# Binder edits against a Corynebacterium CHY zinc finger

Target, a CHY zinc finger from Corynebacterium: MAPAPSPRPAIHGVDVDPYGRCCHYRSSVDVIANRCATCNAWWACYQCHEQCADHPFGTVSVDADNTILCGVCGITMGYVLYARTHSCPHCGHGFNPGCALHKELYFHT

Starting design, an 86-residue minibinder: SKEEEKFLKELEELREKYDKMMRKIIEEKEKGNEEKAPKFYKKFLKEYGVDVHAMKKKFPLKEFKRLMRAIRQKYIPELLKLFPSP

Backbone model:
């Protein structure tokens, strides 16, 4: 039996494509997902969570591991590494630089 | 009841706070102040996060969800329109 590949975690949201892009943000660089500390699920964007979830988004610490997911290759990273880069450190796919404005939607210090 | 009075008091206090903060954000956006508008928005989000945590401790889960739904529905969609990014 061939070893199973490591599956990319599911990315929740509205009309999410194979790269984790939702109906709200669908550019080639809208490929990251954030983890909600309350439901422990990956969300394509904040608005997806607001539409689908019955709870406020549970922010995660800026120091926590595995809080940002690349929808292209499935690796996870923390905020500090994410904030230093403009692309996935594993697969090289570009990230949307505009996400920096919304740090406080997803993270707490 | 006492529980409902406590709920309505907190709801009113949060709405007064966020109305004031929202007005300041909108005012700076209308001026085109690209420095202050995002600064006040980040302050709103930090205060909102603190309040979510505080209300989760103060109320049973059902009332917490009810309270925060009322607040989210009033303010978050408008903020996302003013600052459209993922």
């Amino acid at each position: 039996m061939a070893p199973a590949p490591s599956p990319r975690p599911a990315i929740h949201g509205v009309d999410v494509d194979p790269y984790g892009r939702c109906c709200h943000y669908r550019s080639s660089v809208d490929v990251i997902a954030n983890r909600c500390a309350t439901c422990n699920a990956w969300w394509a964007c904040y608005q997806c969570h607001e539409q689908c979830a019955d709870h406020p988004f549970g922010t995660v610490s800026v120091d926590a591991d595995n809080t940002i997911l690349c929808g292209v290759c499935g690796i996870t990273m923390g905020y500090v590494l994410y904030a230093r880069t403009h692309s996935c450190p594993h697969c090289g796919h570009g990230f949307n630089p505009g996400c920096a404005l919304h740090k406080e939607l997803y993270f707490h210090t | 009841s006492k529980e409902e009075e406590k709920f309505l008091k907190e709801l009113e206090e949060l709405r007064e706070k966020y109305d004031k903060m929202m007005r300041k954000i909108i005012e700076e956006k209308e001026k085109g102040n690209e420095e202050k508008a995002p600064k006040f928005y980040k302050k709103f989000l930090k205060e909102y996060g603190v309040d979510v945590h505080a209300m989760k401790k103060k109320f049973p889960l059902k009332e917490f969800k009810r309270l925060m739904r009322a607040i989210r529905q009033k303010y978050i969609p408008e903020l996302l329109k003013l600052f459209p990014s993922p």

The site spans three parts of the target: a helix bearing L101, H102, E104 and L105; a helix and loop running from Y46 through E50 to P56; and a patch around Y25 and C99. Every structure and binding effect here is a computed prediction rather than a measurement. Each round edits the baseline, meaning the best binder so far.

## Binder helices and tail

Round 1. When K42R, L80F and P86Q are introduced into the starting design, predicted binding declines. Beforehand, K42 forms a salt bridge with target E104, L80 rests against target Q47, and P86 lies against target Y25, N96 and C99. The variant cannot be placed reliably, so its contacts offer no explanation.

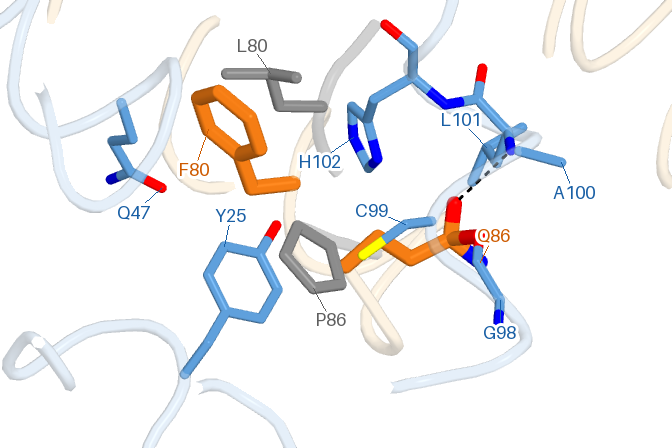
P86Q and L80F near target Y25, Q47, C99 and H102, with old side chains gray, new ones orange and target residues blue. Here and below, any dashes link polar atoms that lie close in one sampled model; a bond that most other predictions lack is treated as absent in the text.

Round 2. I'd call Y41F, K42P and K46D a large predicted loss, and the binding mode becomes uncertain. Phenylalanine lacks the hydroxyl available for Y41's hydrogen bond to target H102. Both lysines contact target E104, which aspartate may repel, and proline may distort helix 2.

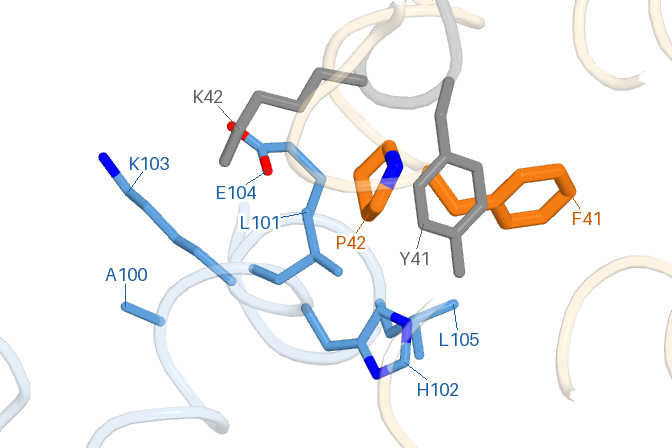
Y41F and K42P, overlaid on the earlier pose, near target L101, H102 and E104.

Round 3. Predicted binding after E13K is worse than the baseline's. E13, on helix 1, has no stable target contact, and the variant has no dependable pose. Contacts do not explain the cost of this charge reversal.

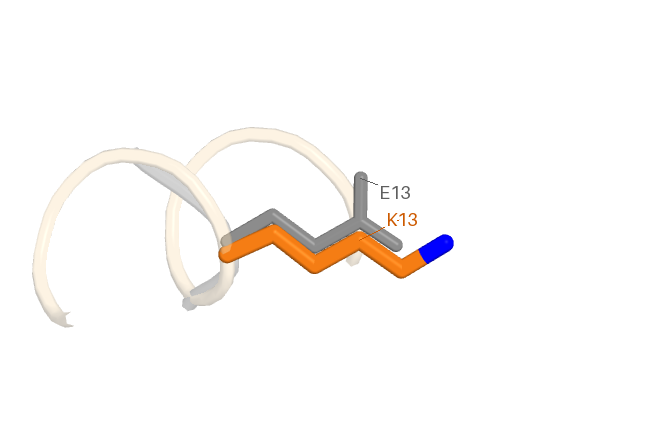
E13K, overlaid on the earlier pose, with no target residue near enough to draw.

Round 4. The form carrying Y41F, K46Y and I76L is predicted to perform far worse than the baseline. The original residues meet target L101 and H102 (Y41), E104 (K46), and Y46 and E50 (I76). Losing the hydroxyl or the positive charge could matter, but the new arrangement is unresolved.

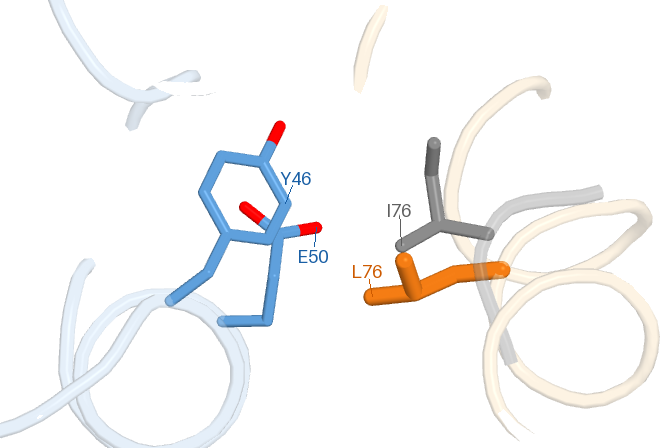
I76L, overlaid on the earlier pose, beside target Y46 and E50.

Round 5. Following L61V, predicted binding is reduced and the pose is uncertain. L61, on helix 3, makes no lasting target contact in this baseline, so contacts give no reason. The starting design remains the baseline.

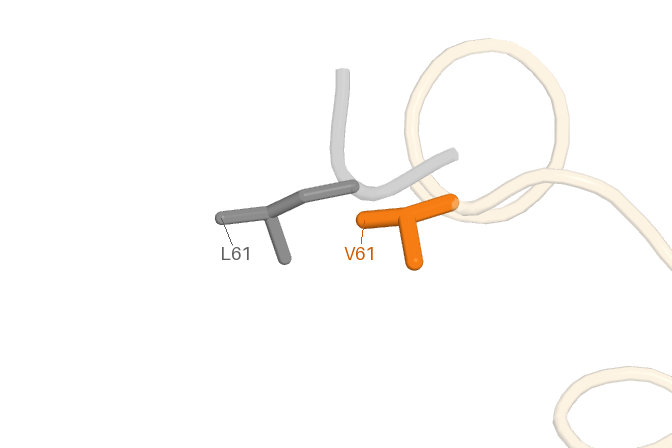
L61V, with no target residue within drawing range.

Round 6. When G49V, S85G and P86Q enter the baseline, predicted binding improves greatly, and all three are carried forward. In the tail, Q86 keeps proline's contacts with target Y25 and C99 and adds hydrogen bonds to the target backbone at D30, I32 and A44, a task suited to an amide. Its own backbone bonds to target Y106.

G85 gives up serine's side-chain bonds but retains backbone bonds to target Y25 and H102, and its flexibility may help the tail settle. V49, on helix 2, only grazes target E104. The gain cannot be assigned to one edit.

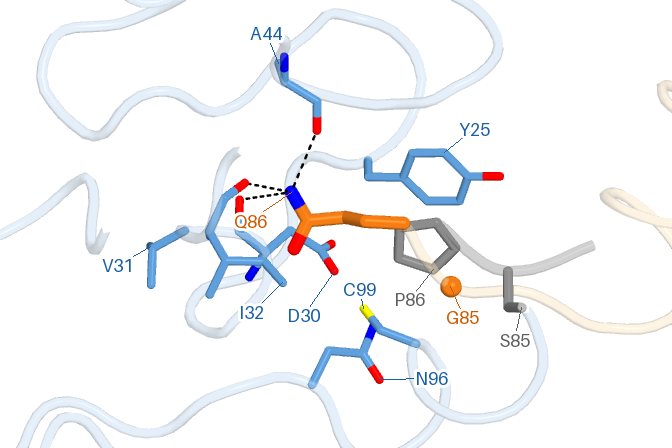
P86Q and S85G among target Y25, D30, I32, A44 and C99.

Round 7. I'd call K42N, L45S and G85Q a large setback for predicted binding. They remove the charge paired with target E104 and the leucine lying against target E104 and L105, while glutamine may crowd the tail near target Y25. Without a reliable pose, these explanations remain tentative.

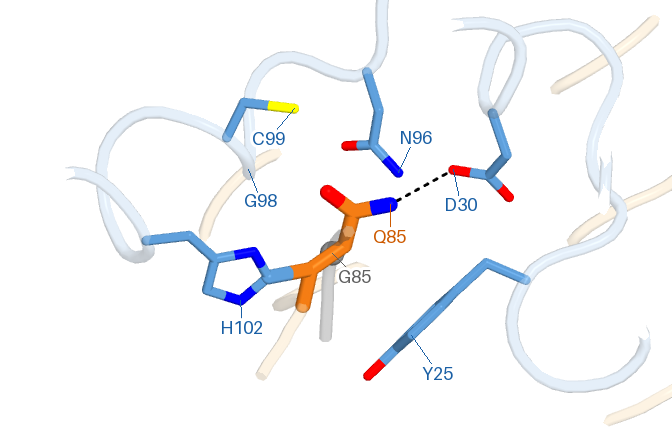
G85Q near target Y25, G98, C99 and H102.

## Around target E50 and Y25

Round 8. Modelled binding after R69K, R72V and P84T is far worse than the baseline's, with no trustworthy placement. R69 and P84 only brush the target, whereas R72 lies against target Y46 and forms a salt bridge with target E50. Valine has neither arginine's reach nor its charge, which may contribute.

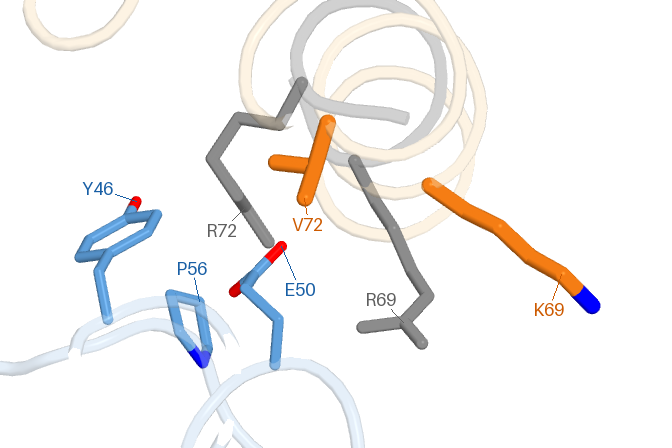
R72V and R69K, overlaid on the earlier pose, near target Y46, E50 and P56.

Round 9. The form with R72K, Q73E and Q86P is predicted to perform on a par with the baseline, and is not kept. K72 still touches target E50 without the salt bridge, and position 73 still has no stable contact. P86 recovers its original contacts in place of glutamine's bonds.

The pose shifts, and binder Y48 gains a hydrogen bond to target E50, which may compensate. Q86 thus appears dispensable in this combination.

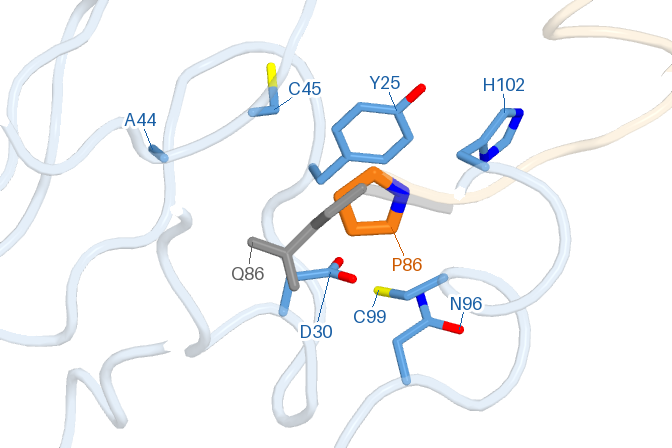
Q86P among target Y25, D30, N96, C99 and H102.

## The target's P56 loop and the binder's tail

Round 10. Following K56Y, predicted binding is enhanced, and the edit joins the baseline. The lysine on helix 2 has no steady partner, but tyrosine sits against target P56. Aromatic rings pair well with proline, a plausible source of the gain. Binder V52 also meets target P56, while binder K46 and V49 reach target E104 and L105, respectively.

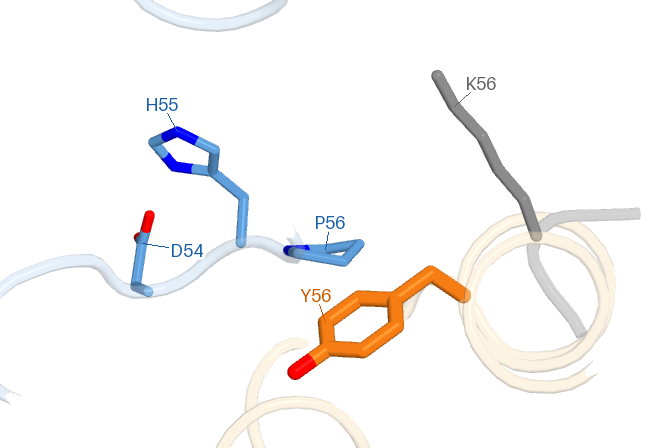
K56Y, with the old binder overlaid on the new pose, beside target D54, H55 and P56.

Round 11. When Y56V, K65R and Q86V are introduced, predicted binding declines sharply. V56 still touches target P56, but without a ring. V86 fits against the target's Y25 patch yet loses the bonds to the target backbone. Position 65 goes from grazing target D54 to bonding with its backbone, apparently too little to compensate.

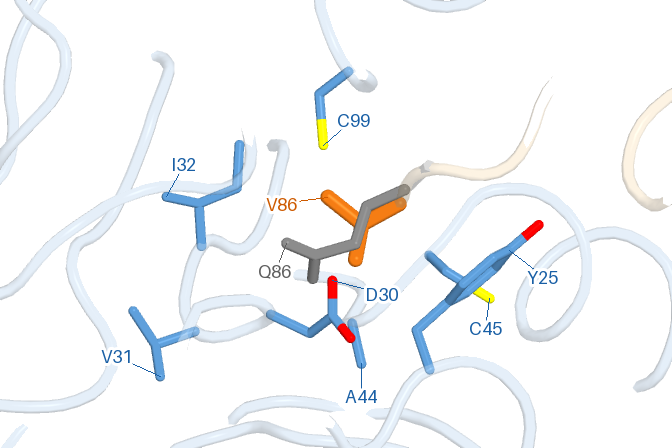
Q86V among target Y25, D30, I32, C45 and C99.

Round 12. I'd call Y41N, R69I and Q86L a heavy predicted loss, leaving no credible pose. Asparagine removes the ring that lies against target L101 and H102. The nonpolar replacements cannot supply R69's hydrogen bond to the backbone of target Q51, or Q86's side-chain bonds. Any of these could contribute.

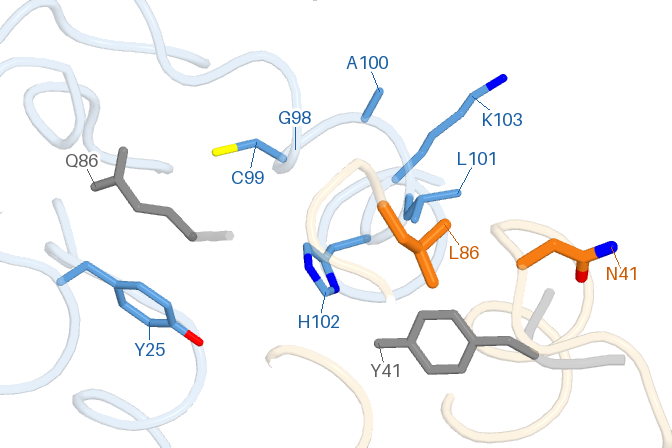
Q86L and Y41N, overlaid on the earlier pose, near target Y25, C99, L101 and H102.

Round 13. Predicted binding after R69Q, F83M and Q86E is worse than the baseline's. Q69 extends its bonding from the backbone of target Q51 to that of target E50 and A53. M83 stays against target L101 but loses the backbone bond to target H102, and binder Y41 loses its hold on both.

E86 bonds to target Y25 and H102 instead of the target backbone, perhaps because a carboxylate cannot donate hydrogen bonds as an amide does.

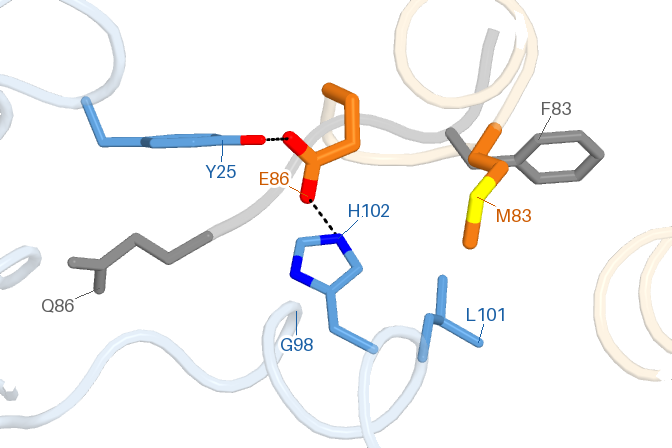
Q86E and F83M, with the old binder overlaid on the new pose, near target Y25, L101 and H102.

## Target Y46 to F57 and the H102 helix

Round 14. The form with Q73V, P77Q and F83H is predicted to match the baseline, and is not kept. V73 makes fuller contact with target E50 and Q51, while position 77 still only skims target Q47. H83 preserves phenylalanine's contacts with target L101 and H102, suggesting that another ring can serve here.

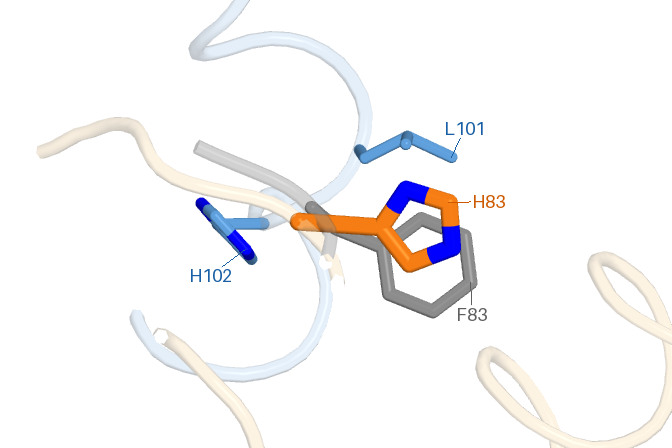
F83H beside target L101 and H102.

Round 15. Following F64Y, M68K and I76L on helix 3, predicted binding is enhanced, and all three are carried forward. Neither F64 nor M68 has a stable contact in the baseline. Now Y64 lies along target D54, H55 and P56, and K68 bonds to the backbone of target E50 and A53, where carbonyls suit its amine.

L76 keeps target Y46 but loses target L105. Binder Y48 gains a hydrogen bond to target E50 as binder R72 loses its salt bridge. Broader coverage of the loop may explain the gain, though no edit is isolated.

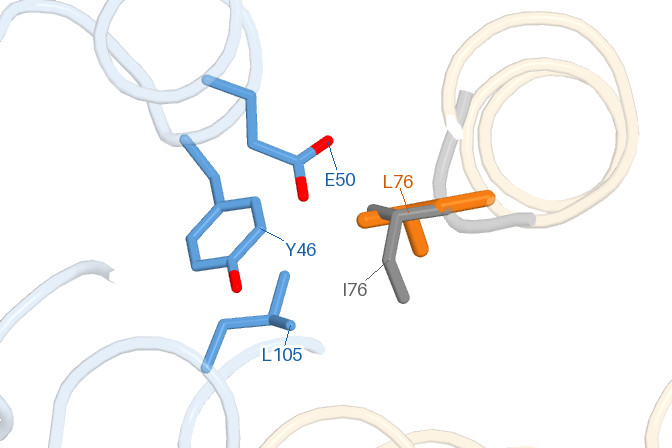
I76L near target Y46, E50 and L105.

Round 16. When L80F is introduced alone, predicted binding holds steady, and leucine stays. The larger ring keeps target Q47 and H102 and adds target L105, but binder L76 loses target Y46 and binder Y48 stops packing against target E50. These changes may cancel.

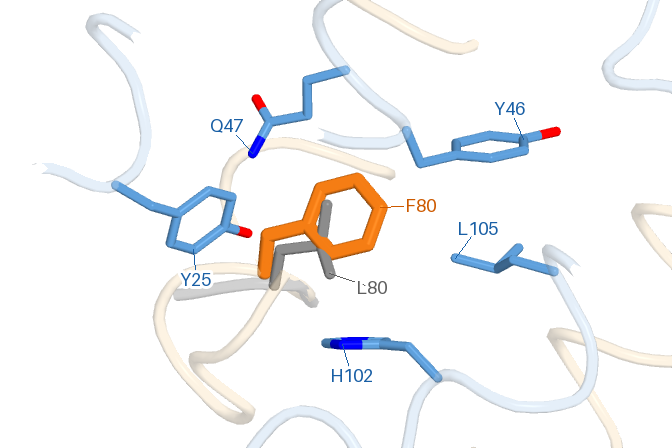
L80F among target Y46, Q47, H102 and L105.

Round 17. I'd call H53V, Y56Q and L61K a large loss for predicted binding. H53 lies against target P56 and bonds to the backbone of target F57, and V53 does neither. Q56 keeps target P56 but loses target H55, while K61 loses leucine's contact with target D54. All three loosen the grip on one loop, a likely cause.

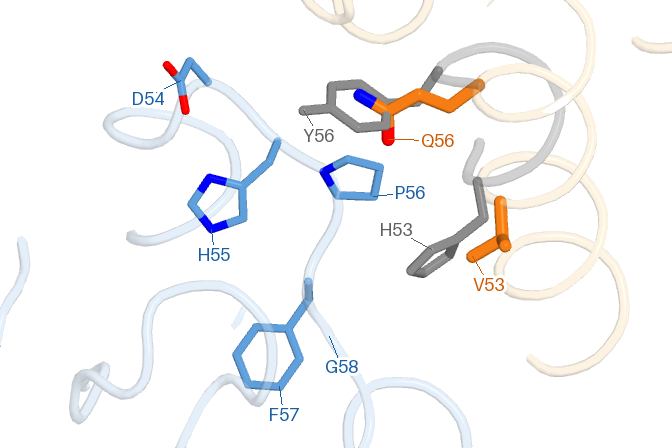
Y56Q and H53V along target D54, H55, P56 and F57.

Round 18. Predicted binding after L8E, L61V and L80F is on par with the baseline's, so none is kept. Position 8, on helix 1, has no stable target contact either way. The shorter V61 only brushes target D54, which binder K65 now meets. F80 again adds target L105 as binder L76 loses target Y46.

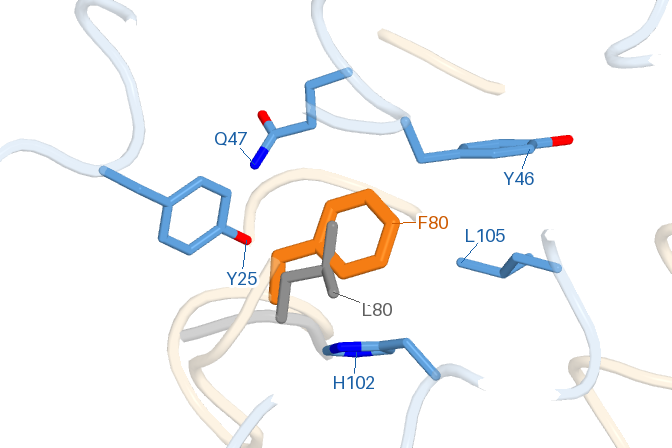
L80F near target Y25, Q47, H102 and L105.

## The whole interface

The best design overall: SKEEEKFLKELEELREKYDKMMRKIIEEKEKGNEEKAPKFYKKFLKEYVVDVHAMYKKFPLKEYKRLKRAIRQKYLPELLKLFPGQ

It carries G49V, K56Y, F64Y, M68K, I76L, S85G and P86Q, and is predicted to bind far better than the start.

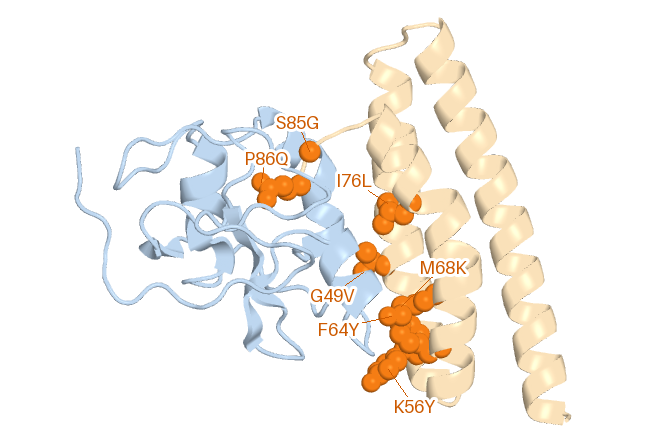
The final complex, with the target pale blue, the binder pale orange and side chains that differ from the start as orange spheres.

The predictions favor rings around target H55 and P56, supplied by binder H53, Y56 and Y64, although only Y56 shows its benefit alone. Around target Y46 and E50, they favor binder Y48, a leucine-sized side chain at 76, and long basic ones at 68 and 72. Target H102 and L105 suit binder Y41 and nonpolar residues at 45, 49 and 80, with a ring at 83 against target L101.

In the tail, the favored pair is G85 and Q86, whose amide reaches the target backbone, though proline at 86 is tolerated in one combination. Extra bulk at 80 brings no predicted gain. Judging from combined edits, the predictions favor avoiding replacement of Y41, loss of the rings at 53 and 56, small residues at 45 or 72, proline or acid facing target E104, and valine, leucine or glutamate at 86.